A nanobody against an Immunity protein 30 domain

The target is an Immunity protein 30 domain-containing protein from Bacillota, and the sequence used may be just one domain of it. The site is almost entirely helical, with aromatic and aliphatic side chains lying among charged ones.

Target sequence: MNIKDEIKKLQQNRLLKNEDEVINFEETIGNLLSLKDAKLIKDLCSGFDDSTNNHEVMFGLIHAIEEFEGEEGLLEMAKAIPDMLPHATDWAIILHYRILNDEPSRKLYAQVLNKVNLKAKSTIVMLLKKIKAEDPTRFETFVDQVLSSTK

Starting nanobody: EVQLLESGGGEVQPGGSLRLSCAASGFSLKYSVLSWYRQAPGKQREWVSTIGFKGSTHYAESVKGRFTISRDNAKNTLYLQMSSLRAEDTAVYYCATAIGGDILRRESEVDYWGQGTLVTVKP

Residues are numbered sequentially along each chain, not by an antibody scheme. Every structure and outcome here is a prediction, with no binding measurement behind it. Each mutant makes one swap in the working design, the best binder so far.

K54L replaces a CDR2 lysine that forms a salt bridge with target D90 and lies against target D50, hydrogen-bonding to its backbone. In the prediction, the swap seems to hurt binding, and lysine stays. Leucine rests against target N53 and W91 instead, while binder F53 loses contact with target D90. A branched, greasy side chain probably sits poorly at this largely polar spot.

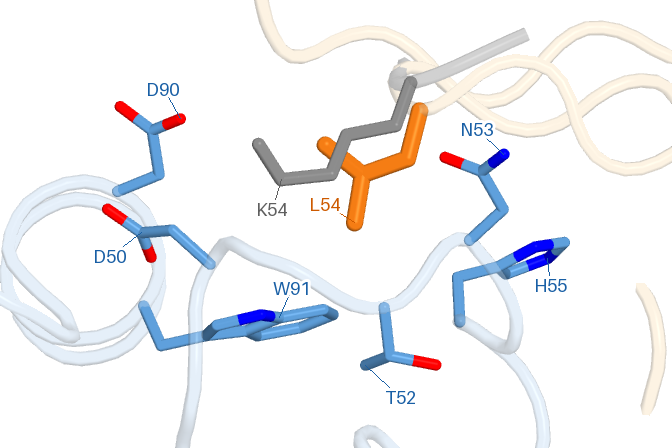
K54L near target D50, N53, D90 and W91, with the old side chain gray, the new one orange and target residues blue. These views use one predicted model apiece and draw its polar contacts as dashes; the text follows the consensus of the predictions, so the two can differ.

S28T alters a CDR1 serine whose backbone hydrogen-bonds to target D135. If it is made, binding is expected to be comparable, so it is not adopted. Threonine keeps the bond and also leans on D135, and binder I103 meets target E56. A main-chain bond is available to either residue, which may explain the indifference.

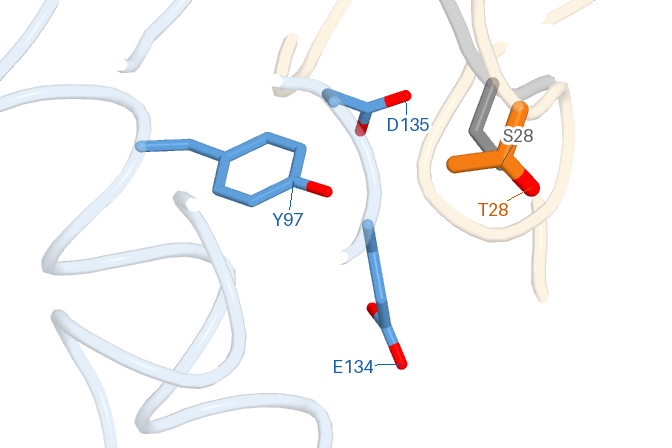
S28T with target Y97, E134 and D135.

G100W puts tryptophan in place of a CDR3 glycine whose backbone hydrogen-bonds to target R98. Predicted affinity is far lower than for the working design, and glycine remains. The mutant cannot be placed reliably on the target, so there are no new contacts to read. Plausibly the loop approaches too closely to admit a large ring, or needs a bend that glycine allows.

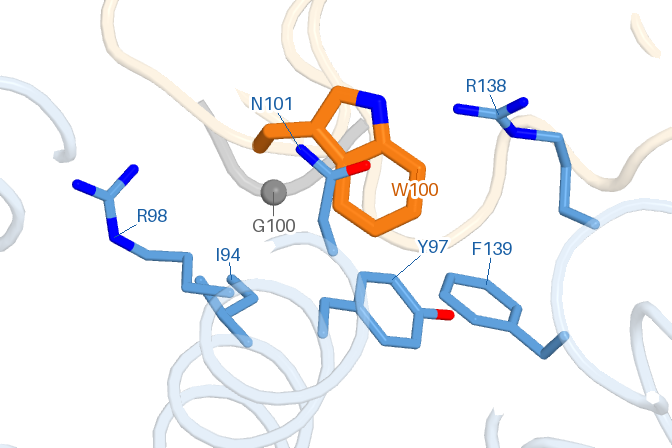
G100W with target I94, Y97, R98 and N101.

V33L lengthens a CDR1 valine that only grazes target F59. The computed result is a probable wash, and valine is retained. Leucine reaches F59 properly, binder R105 gains a salt bridge to target E56, and binder R106 meets target H63. These added contacts do not explain why nothing is gained.

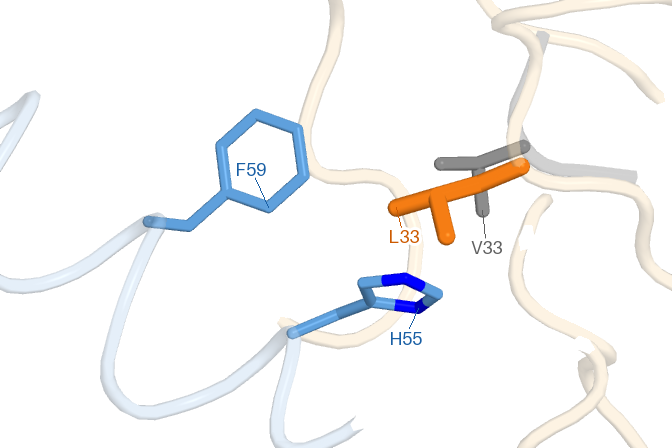
V33L with target H55 and F59.

F27K exchanges a CDR1 phenylalanine, in slight contact with target D135, for lysine. It seems not to matter for predicted binding and is set aside. Lysine lies against D135 without forming a salt bridge, and binder S28 loses its backbone bond to that aspartate. The gain and the loss may cancel.

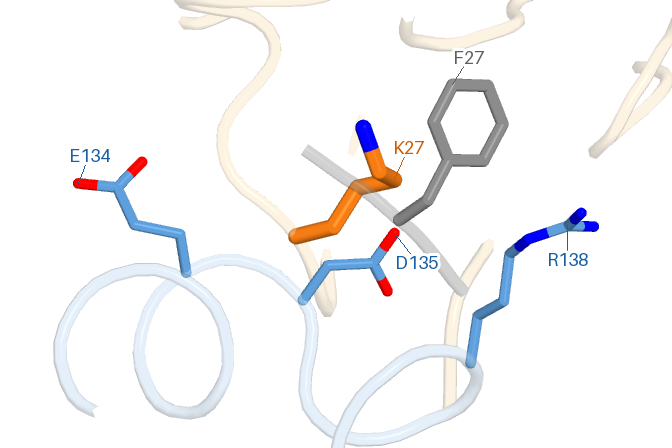
F27K with target E134, D135 and R138.

F53Y adds a hydroxyl to the CDR2 phenylalanine that nestles against target D90, W91 and I94. With this swap, binding is expected to be poorer, so phenylalanine stays. Tyrosine keeps those neighbours and adds target H55, but gains no hydrogen bond. The hydroxyl may be giving up water without finding a partner in return.

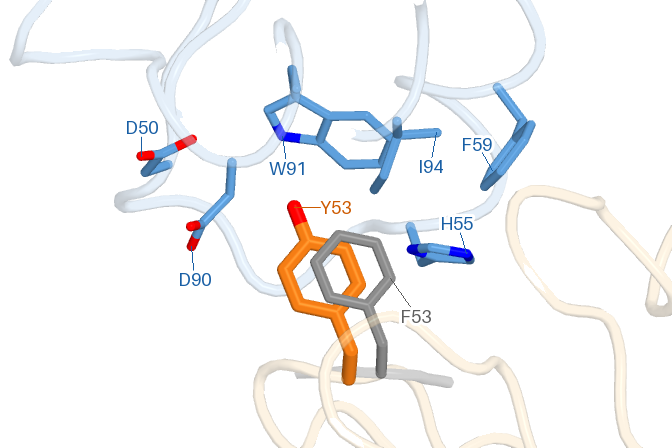
F53Y with target H55, D90, W91 and I94.

F53S replaces the same ring, set against target D90, W91 and I94, with a small polar side chain. Modelled affinity falls far below that of the working design, and the swap is dropped. Serine merely brushes target H55 and I94. Binder R105 and R106 pick up target E56 and H63 respectively, but this apparently cannot make up for the nonpolar surface that the ring buries.

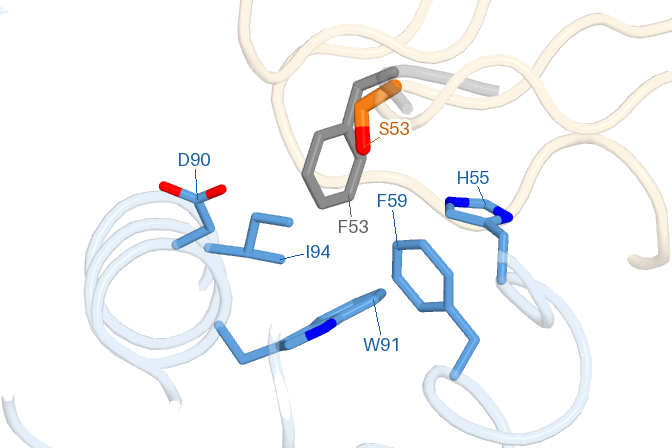
F53S with target H55, D90, W91 and I94.

D102S shortens and neutralizes a CDR3 aspartate resting on target F59. The prediction is a probable impairment, and aspartate is kept. Serine still touches F59, so the contacts leave the loss unexplained. The charge or reach of the carboxylate may matter, with target H63 nearby.

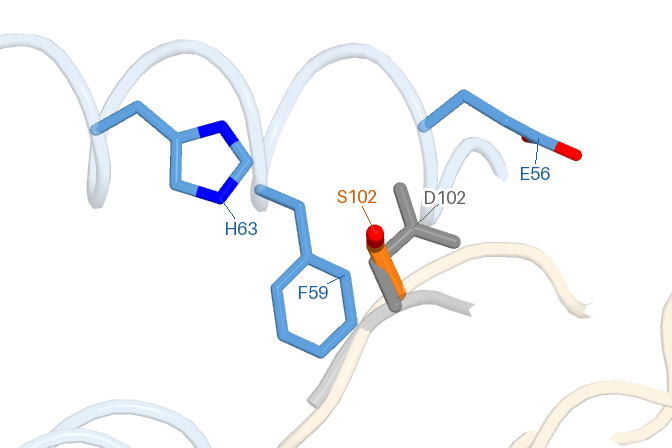
D102S with target E56, F59 and H63.

F53L offers target D90, W91 and I94 an aliphatic side chain in place of the phenyl ring. It seems to hurt predicted binding greatly and is discarded. Leucine gains a backbone hydrogen bond to target H55 but keeps only I94 among the ring's partners, and binder K54 no longer presses against target D50. Hydrophobicity alone appears insufficient: spanning this patch probably takes a broad, flat ring.

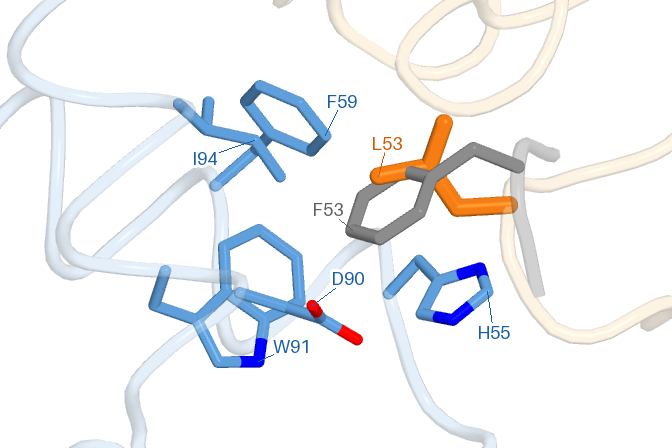
F53L with target H55, D90, W91 and I94.

K30Y replaces a CDR1 lysine that scarcely reaches target E134. If it is made, binding is expected to be better, and this mutant becomes the working design. Tyrosine lies against target D90 and hydrogen-bonds to it. Binder F27 and D111 settle against target D135 and R138 respectively, and the backbone bond of binder S28 moves from target D135 to the main chain of E134. The likely benefit is that a flexible, little-used side chain gives way to a rigid one offering both surface and a donor for the aspartate.

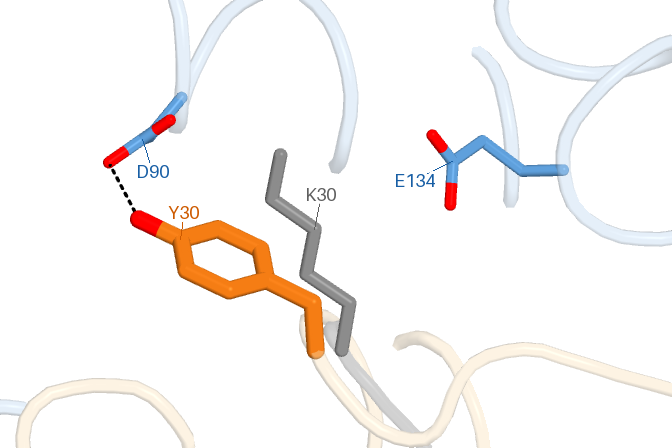
K30Y with target D90 and E134.

R105Q removes the charge of a CDR3 arginine that has no lasting contact with the target. Predicted affinity is similar to that of the working design, which keeps arginine. Glutamine finds no partner either, and the bond from binder S28 to target E134 lapses. The position probably contributes little in this pose.

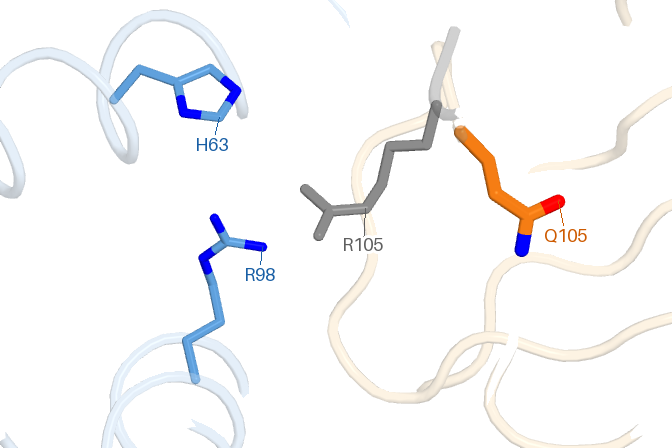
R105Q with target H63 and R98.

L104P puts proline at the neighbouring CDR3 position, where leucine likewise makes no persistent contact. The modelled outcome is probably neutral, and the swap is not carried forward. Proline also stays off the target. Its ring restricts the backbone, but the loop apparently tolerates that here.

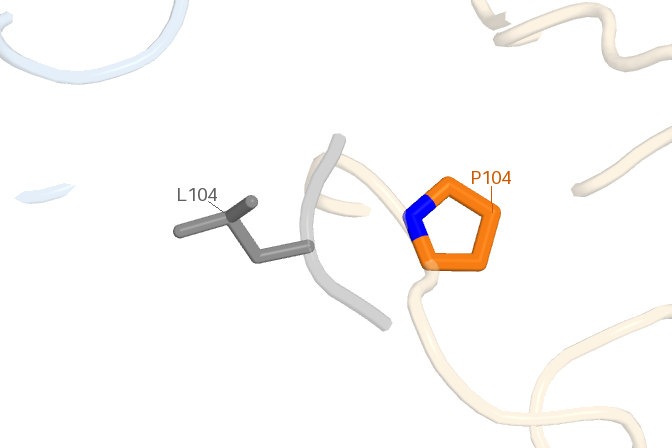
L104P with the old binder laid onto the new pose and no target residue close enough to draw.

Y112H changes a CDR3 tyrosine that, in the working design, only skims target D135 and R138. It seems to make no difference to predicted binding, so tyrosine stays. Histidine rests on R138 and hydrogen-bonds to it, while binder F27 and S28 let go of target D135 and E134. One grip on this part of the site may simply be traded for another.

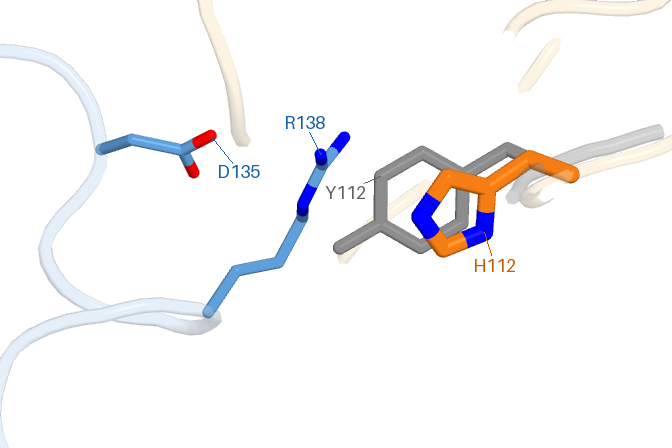
Y112H with target D135 and R138.

S56N enlarges a CDR2 serine in faint contact with target N53 and H55. With this swap, binding is expected to be much the same, and serine is retained. Asparagine touches and hydrogen-bonds to H55, binder K54 meets target W91, and binder H58 bonds to target E56. The new hydrogen bonds may be worth little more than the bonds to water they replace.

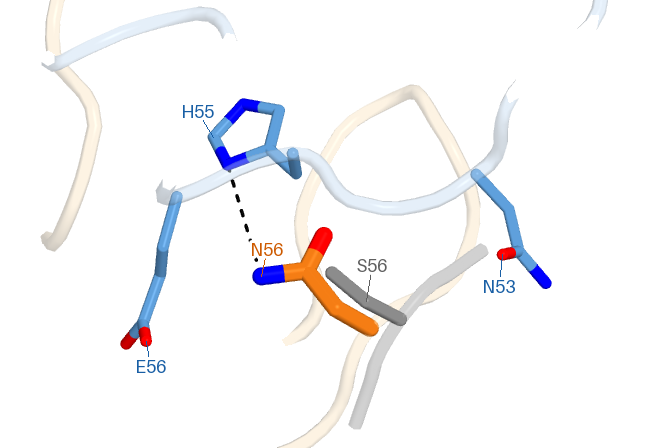
S56N with target N53, H55 and E56.

K54G removes the lysine side chain that now lies along target D50, N53 and D90, bonding to the D50 backbone and pairing with the charge of D90. Predicted affinity is higher, and the swap joins K30Y in the working design. Glycine itself hardly touches target H55, but binder H58 bonds to target E56, binder Y112 meets target R138, and the backbone bond of binder S28 returns from target E134 to D135. The salt bridge is evidently dispensable, at least with binder Y30 engaging D90. Glycine may let the loop settle in a way that neither lysine nor leucine permits, although leucine is tested only without K30Y.

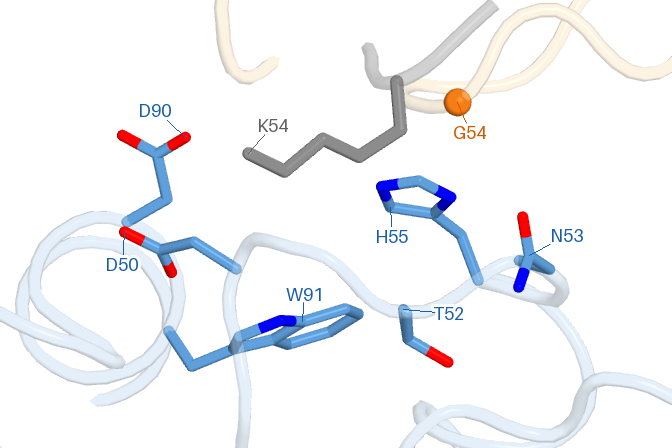
K54G with target D50, N53, H55 and D90.

Y31N replaces a CDR1 tyrosine that hydrogen-bonds to target D90 and stretches across D90, I93, I94 and Y97. The prediction is a probable impairment, and a large one, so tyrosine remains. No dependable bound structure emerges for the mutant. Asparagine can donate a hydrogen bond, but it presumably lacks the length and nonpolar face to cover these turns of helix.

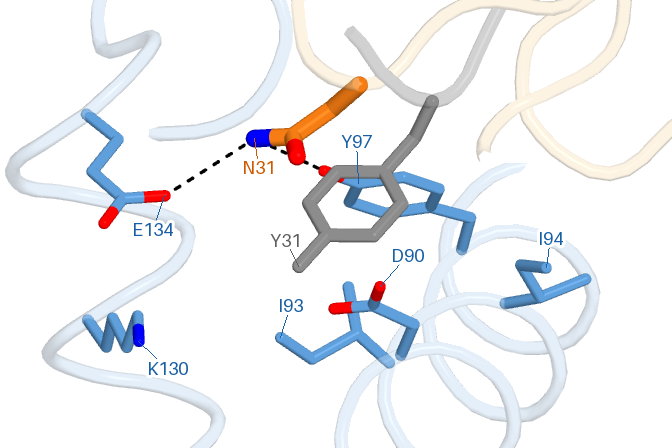
Y31N with target D90, I93, I94 and Y97.

S56Y puts a ring on the CDR2 position where serine now touches and hydrogen-bonds to target E56. It seems to help predicted binding and is adopted. Tyrosine gives up that hydrogen bond and lies across both target H55 and E56. Since asparagine brings no gain in the earlier background, covering surface here probably matters more than adding a polar bond.

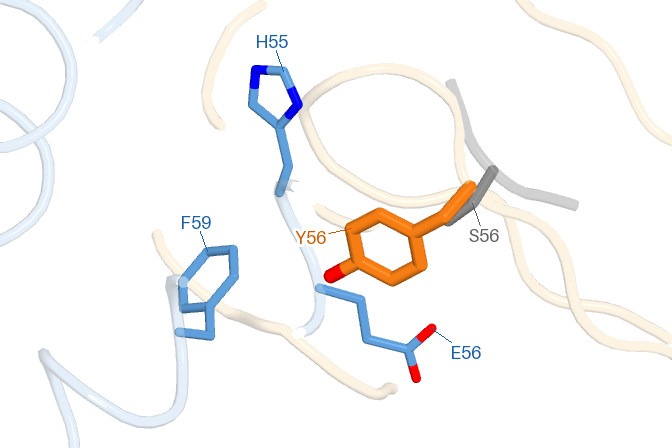
S56Y with target H55, E56 and F59.

The best design overall is K30Y/K54G/S56Y. It is predicted to bind far better than the starting nanobody, and its interface is modelled with confidence.

Final sequence: EVQLLESGGGEVQPGGSLRLSCAASGFSLYYSVLSWYRQAPGKQREWVSTIGFGGYTHYAESVKGRFTISRDNAKNTLYLQMSSLRAEDTAVYYCATAIGGDILRRESEVDYWGQGTLVTVKP

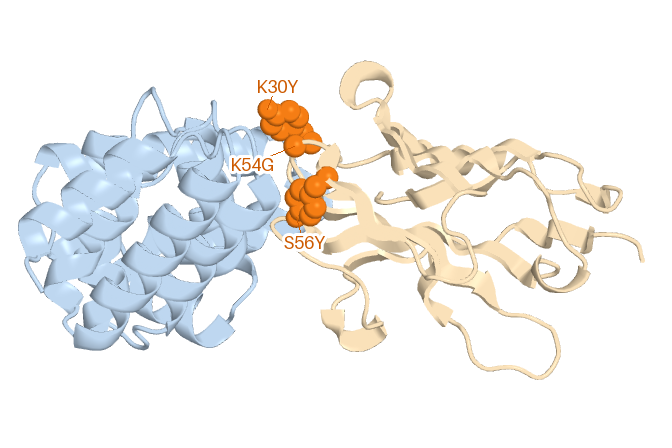
The whole final complex, with the target pale blue, the binder pale orange and the side chains that differ from the start as orange spheres.

The predictions favor a binder that lays aromatic rings on the target's helical surface from D90 to Y97. Binder Y31 and F53 form the core, and position 53 prefers phenylalanine to tyrosine and, by a wide margin, to leucine or serine. Tyrosine at binder position 30 adds a hydrogen bond to target D90, tyrosine at 56 covers target H55 and E56, and glycine is the favored residue at 54. In CDR3, the predictions support keeping G100, whose backbone bonds to target R98, and D102, which in the final model touches target F59 and bonds to H63. Binder I99 against target Y97 and F139, binder H58 against target E56, binder D111 paired with target R138, and binder V2 against target T137 complete the interface, though no swap tests them.

The changes to avoid are loss of the ring at binder position 31 or 53, a bulky residue at 100, leucine at 54 and serine at 102. The swaps tried at 27, 28, 33, 104, 105 and 112 leave predicted binding about where it is, even when they add contacts. What this target appears to reward is well-fitted aromatic surface, with glycine where the loops may need room to settle.